A nanobody against an actinomycete DNA-binding protein

The starting design was a nanobody (VHH) set against a DNA-binding protein from Actinomycetes, possibly a single domain of it. All structures and binding changes described here were computed, not measured. Residues are numbered sequentially along each chain.

Target: MLPTREQLTEHLTRLVDIRLLDPVEILLDGDDTVDVLRTVVRNRAKTWVARLLDGDEQEATMAIVRLLSTLYPGDGPFQPAADWWATPLGRVVAWRVGHPSADSVSYTVAGAMLGITRQGVHDLVNRGKLARHPDGGVVPTSVRDRLVQLEGQPGVQPEEQSKAQPEGRSKAQLEGRSKHA

Starting nanobody: EVQLVESGGGLVQPGGSLRLSCAASGFTFLMFYMSWVRQAPGKGLEWVAVIAYDGSFTDYVDSVKGRFTISRDNAKKSLYLQMNSLRAEDTAVYYCARGPFGGYGGSYYKFDVRGQGTLVTVSS

The nanobody lay across a target helix and nearby loops. In CDR1, Leu30 met target Gln58, Thr61 and Met62; Met31 sat among target Thr61, Ile64, Val65, Val97 and Pro100; and Phe32 rested on target Ser101. In CDR2, Tyr53 covered target Met62, Val65 and Arg66, while Asp54 touched that methionine and formed a salt bridge with that arginine. In CDR3, Phe101 lay against target Val65, Leu68, Phe78, Pro100 and Ser101. Around it, binder Arg98 paired with target Asp103, Tyr104 met target Ser69, and Ser107 hydrogen-bonded to target Asp75. Each step modified the baseline, the best design up to that point.

Step 1. Once Y53L was in the sequence, predicted affinity was lower. The tyrosine had spanned target Met62, Val65 and Arg66, and the variant could not be placed reliably. A broad ring probably covered this helix surface better than leucine could.

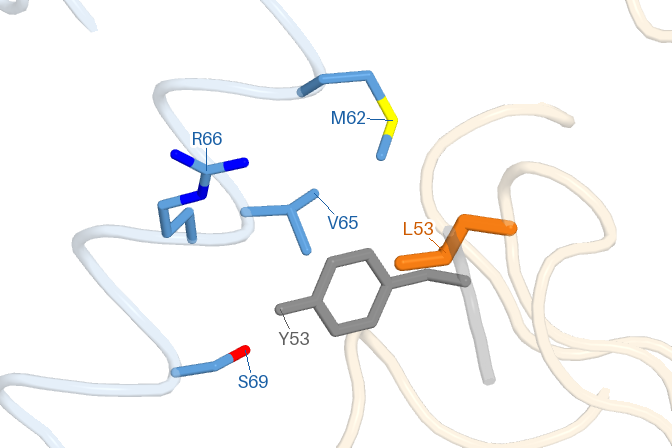
Y53L beside target Met62, Val65, Arg66 and Ser69, with the old side chain gray, the new one orange and target residues blue. Each close-up shows one of several predicted models, with close polar atoms joined by dashes; the text follows the consensus of the predictions, so the two can differ.

Step 2. Next came F27H, which hurt modelled binding. Phe27 of CDR1 had only grazed target Asp103, so its contacts hardly explained why the pose became uncertain. It may have supported the loop's shape.

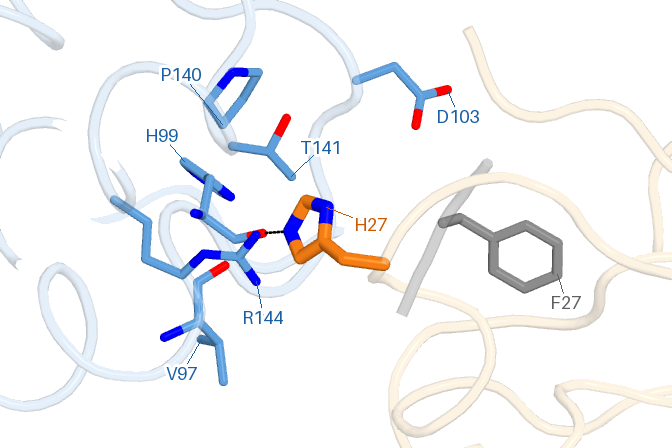
F27H with target residues including Val97, His99 and Asp103.

Step 3. Incorporating G102A reduced computed affinity. This CDR3 glycine had brushed target Val65 and Ser69, and alanine gave no dependable pose. Limited room or a backbone shape favoring glycine might have been responsible.

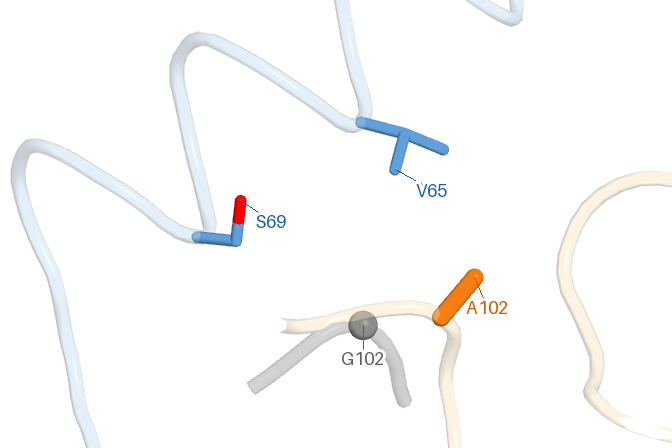
G102A near target Val65 and Ser69.

Step 4. With M31A+G99L+S107A+Y108R in place, expected affinity was lower, and the complex was poorly defined. The alanines removed the binder's Met31 side chain from its largely nonpolar site and the Ser107 hydroxyl from beside target Asp75. Binder Gly99 and Tyr108 had made no lasting contact. No single mutation could be blamed, and the starting design remained the baseline.

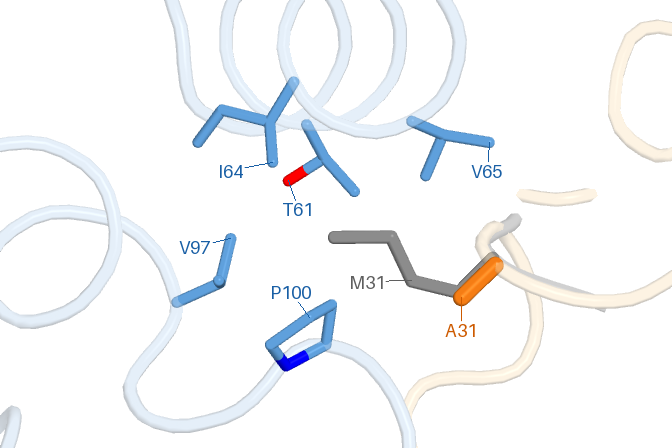
M31A among target Thr61, Ile64, Val65, Val97 and Pro100.

Step 5. The next mutation, G105R, greatly helped predicted binding and was carried forward. Gly105 of CDR3 had skimmed target Gly74 and Asp75, yet the arginine found no steady partner. Elsewhere, binder Arg114 gained a salt bridge to target Asp103, while binder Tyr53 lost target Arg66. The benefit may have been indirect, since local contacts did not explain it.

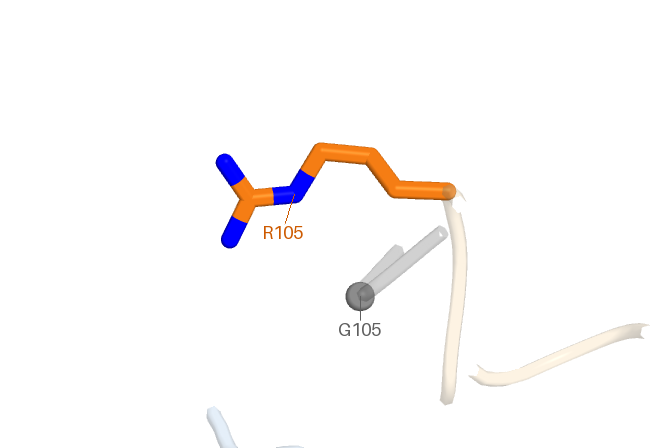
G105R, with the old binder laid onto the new pose and no target residue close enough to draw.

Step 6. Incorporating L30I+F32L+Y53M+G102R sharply reduced predicted affinity and left no trustworthy pose. Binder Leu30 and Tyr53 had rested on the helix around target Met62, Phe32 on target Ser101, and Gly102 lightly on target Ser69. Losing two rings or crowding the glycine site could each have contributed. The baseline stood.

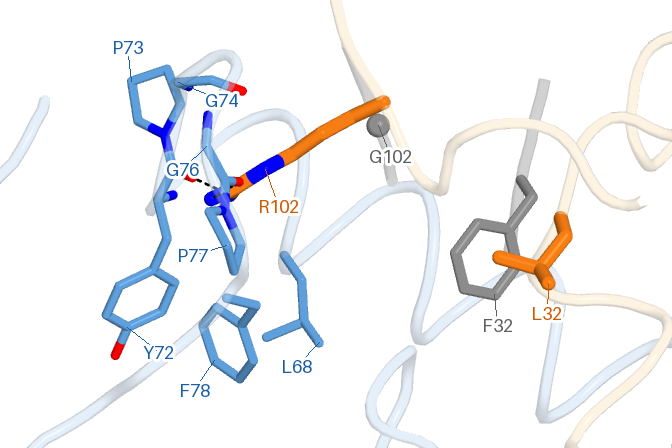
G102R and F32L with target residues including Leu68, Tyr72, Pro73 and Phe78.

Step 7. Once T28I+Y108R was present, computed affinity was higher, and both mutations joined the baseline. Thr28 of CDR1 had made only glancing contacts, whereas isoleucine settled against target Val97 and Pro100. Binder position 108 still had no regular partner. Binder Tyr53 regained target Arg66, and the Arg114 bridge to target Asp103 disappeared. Better nonpolar packing by Ile28 was a plausible cause, although neither mutation was tested alone.

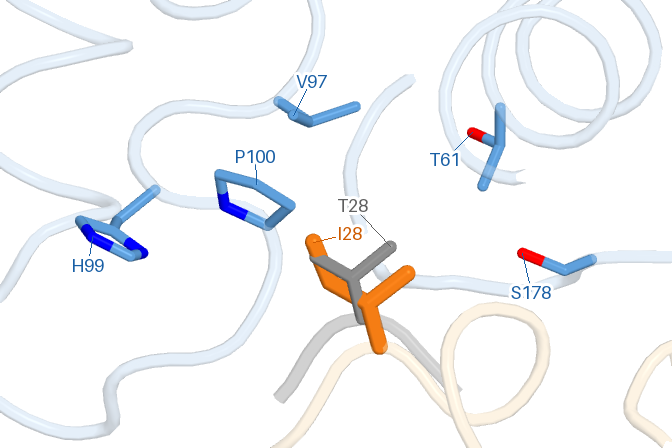
T28I near target Thr61, Val97, His99 and Pro100.

Step 8. The pair F101Y+R105D hurt modelled binding and was not kept. Binder Tyr101 retained target Leu68, Phe78 and Ser101 but lost Pro100. Binder Arg105, which by now leaned on target Pro73 and Gly74, became an aspartate just reaching target Asp75. Either a hydroxyl in a nonpolar site or the loss of loop packing could have been costly.

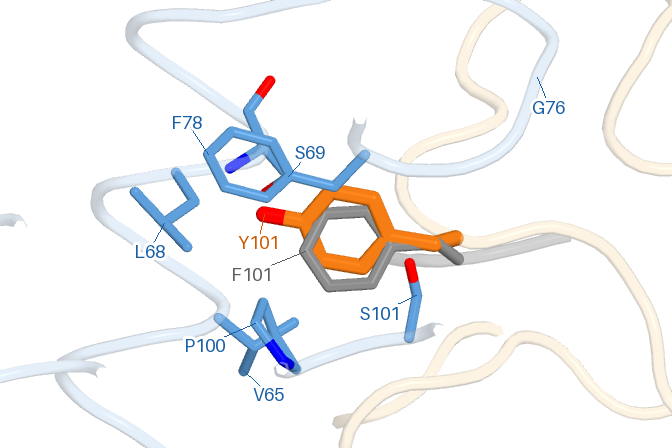
F101Y among target Val65, Leu68, Phe78, Pro100 and Ser101.

Step 9. Incorporating A52M+Y104R+R105G+G106E boosted predicted affinity and established a new baseline. Binder positions 52, in CDR2, and 104, in CDR3, lacked persistent contacts before and after. Restoring Gly105 exchanged packing on target Pro73 and Gly74 for a light touch on Asp75, which binder position 106 continued to graze. Binder Ser107 gained a hydrogen bond to that aspartate, suggesting a better-seated loop, though the responsible mutation was not isolated. Arg105 was evidently dispensable in this setting.

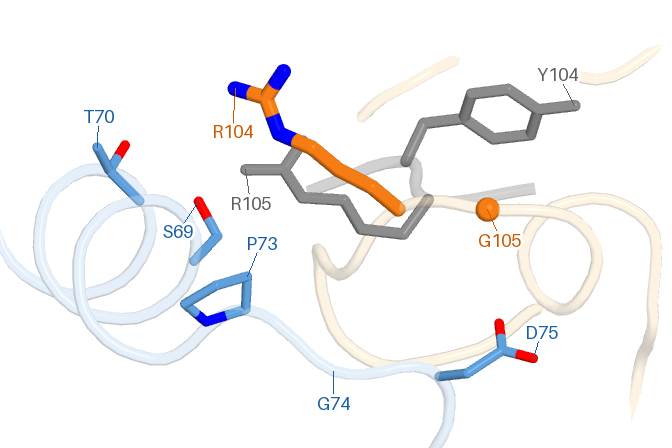
R105G and Y104R near target Ser69, Thr70, Pro73, Gly74 and Asp75.

Step 10. With I28V+L30N+D54Y+R104K in the sequence, expected affinity was much lower, and no reliable pose emerged. The set shortened binder Ile28, made position 30 polar beside target Met62, and removed the charge that paired with target Arg66. Any of these might have mattered, whereas binder Arg104 had no stable contact to lose.

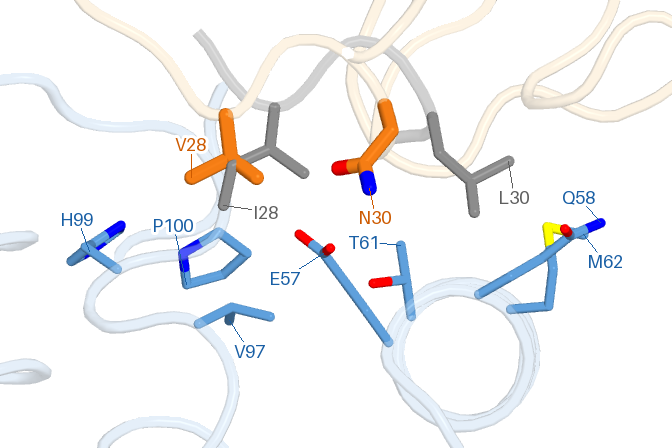
I28V and L30N with target residues including Thr61, Met62, Val97 and Pro100.

Step 11. As for D54P, it severely hurt computed binding. Proline still touched target Met62 but could not form the salt bridge to Arg66, and binder Phe101 lost target Val65. This pointed to the value of the charge pair, although proline might also have distorted CDR2.

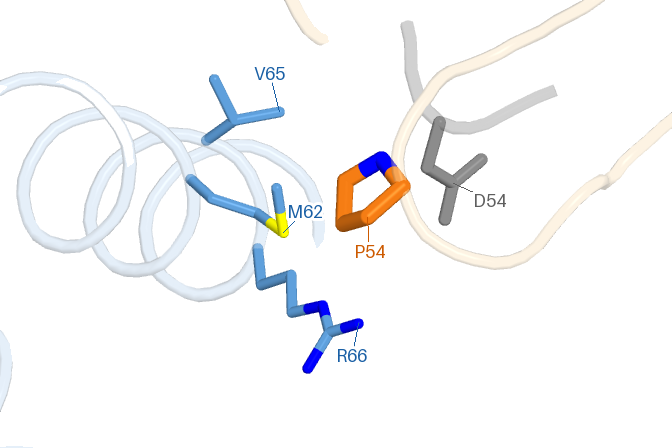
D54P beside target Met62, Val65 and Arg66.

Step 12. Incorporating F32Y+R104T+G105N+S107I greatly reduced predicted affinity. Binder Ile107 still lay against target Asp75, but the serine's side-chain and backbone hydrogen bonds were gone. Binder Tyr32 kept target Ser101, Thr104 skimmed target Pro73 and Gly74, and Asn105 held no contact. Binder Arg98 also lost its bridge to target Asp103, and Phe101 lost target Val65. The broken polar pairings offered a likely explanation without singling out one mutation.

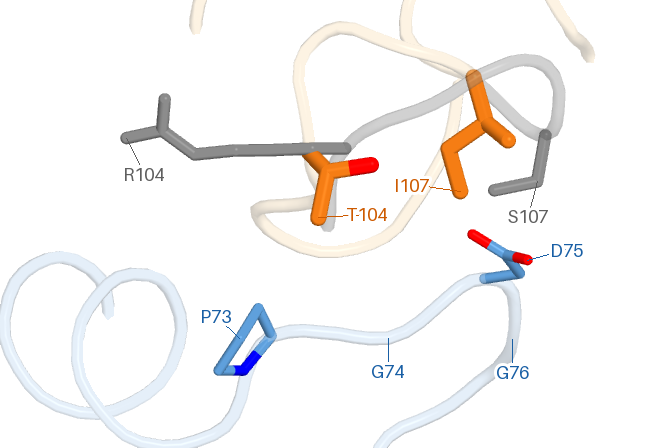
S107I and R104T near target Pro73, Gly74, Asp75 and Gly76.

Step 13. Once M31V+D54I+R98Y+R104I was introduced, modelled affinity was far lower, and the binder's placement became doubtful. Its charged partners for target Arg66 and Asp103 were both removed, and valine offered less reach than Met31 toward target Ile64 and Val97. These losses probably outweighed the change at binder position 104, which had been unengaged.

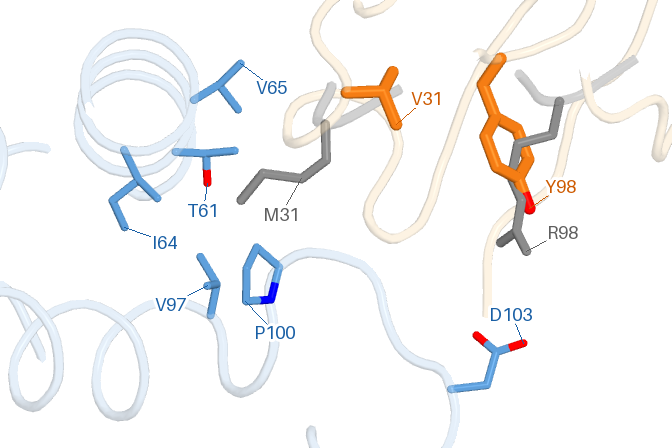
M31V and R98Y with target Thr61, Ile64, Val65, Val97, Pro100 and Asp103.

Step 14. The single mutation F101A badly hurt predicted binding. The ring had contacted target Val65, Leu68, Ser69, Phe78, Pro100 and Ser101, and alanine kept only the last. Binder Met31 also lost target Ile64 and Val97, while binder Tyr53 exchanged target Arg66 for Ser69. The ring therefore appeared both to fill a hydrophobic site and to seat the other loops.

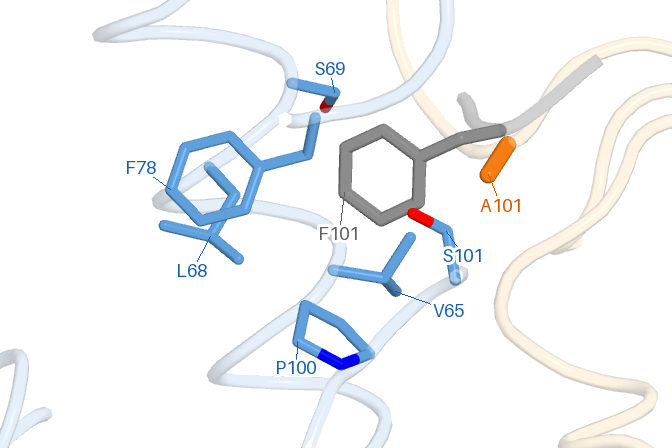
F101A among target Val65, Leu68, Ser69, Phe78, Pro100 and Ser101.

Step 15. Incorporating L30H+M31I+F32L+Y53E steeply reduced computed affinity, with no credible pose. All four binder residues had supplied packing, chiefly along the target helix. Polar groups beside target Met62 and Val65 may have been unfavorable, as may the reshaped side chains at binder positions 31 and 32.

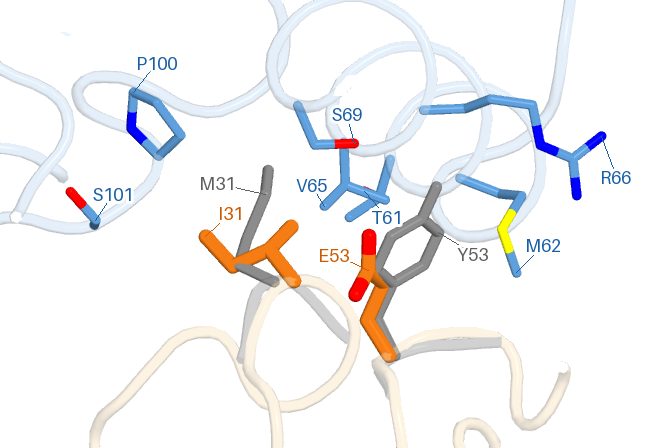
M31I and Y53E, with the variant laid onto the earlier pose, near target Met62, Val65, Arg66 and Pro100.

The best design was the baseline from step 9, predicted to bind far better than the start and modelled with a confident interface. It carried T28I+A52M+Y104R+G106E+Y108R, with position 105 back to glycine.

Final nanobody: EVQLVESGGGLVQPGGSLRLSCAASGFIFLMFYMSWVRQAPGKGLEWVAVIMYDGSFTDYVDSVKGRFTISRDNAKKSLYLQMNSLRAEDTAVYYCARGPFGGRGESRYKFDVRGQGTLVTVSS

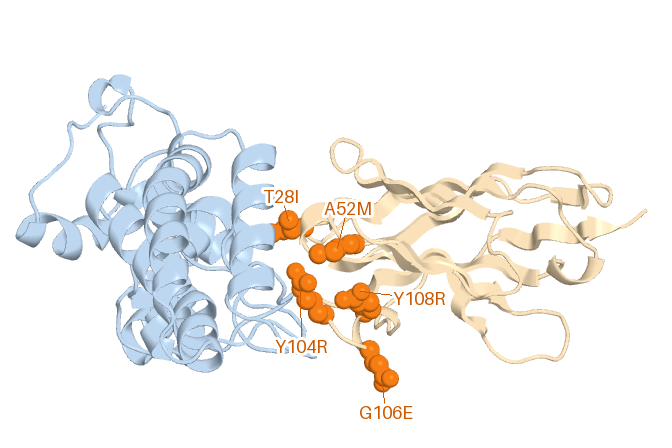
The final complex, with the target pale blue, the binder pale orange and side chains differing from the start as orange spheres.

The predictions favored a hydrophobic center bordered by polar pairings. At the center, binder Phe101 covered the site around target Leu68 and Phe78, the long Met31 reached between helix and loop, and the aromatic Tyr53 lay over target Met62 and Val65. Nonpolar Ile28, Leu30 and Phe32 extended the binder's footprint. At the border, the favored arrangement placed an acid at binder position 54 for target Arg66, an arginine at 98 for target Asp103, and a small hydrogen-bond donor at 107 for target Asp75.

Single mutations supported keeping the binder's Phe27, Tyr53, Asp54, Phe101 and Gly102, while the other preferences rested on contacts and combined mutations. The predictions argued against shrinking the central side chains, making them polar or breaking the surrounding pairings. They left more freedom at binder positions 104 to 106 and 108, but sparse contact alone did not make a residue safe to replace.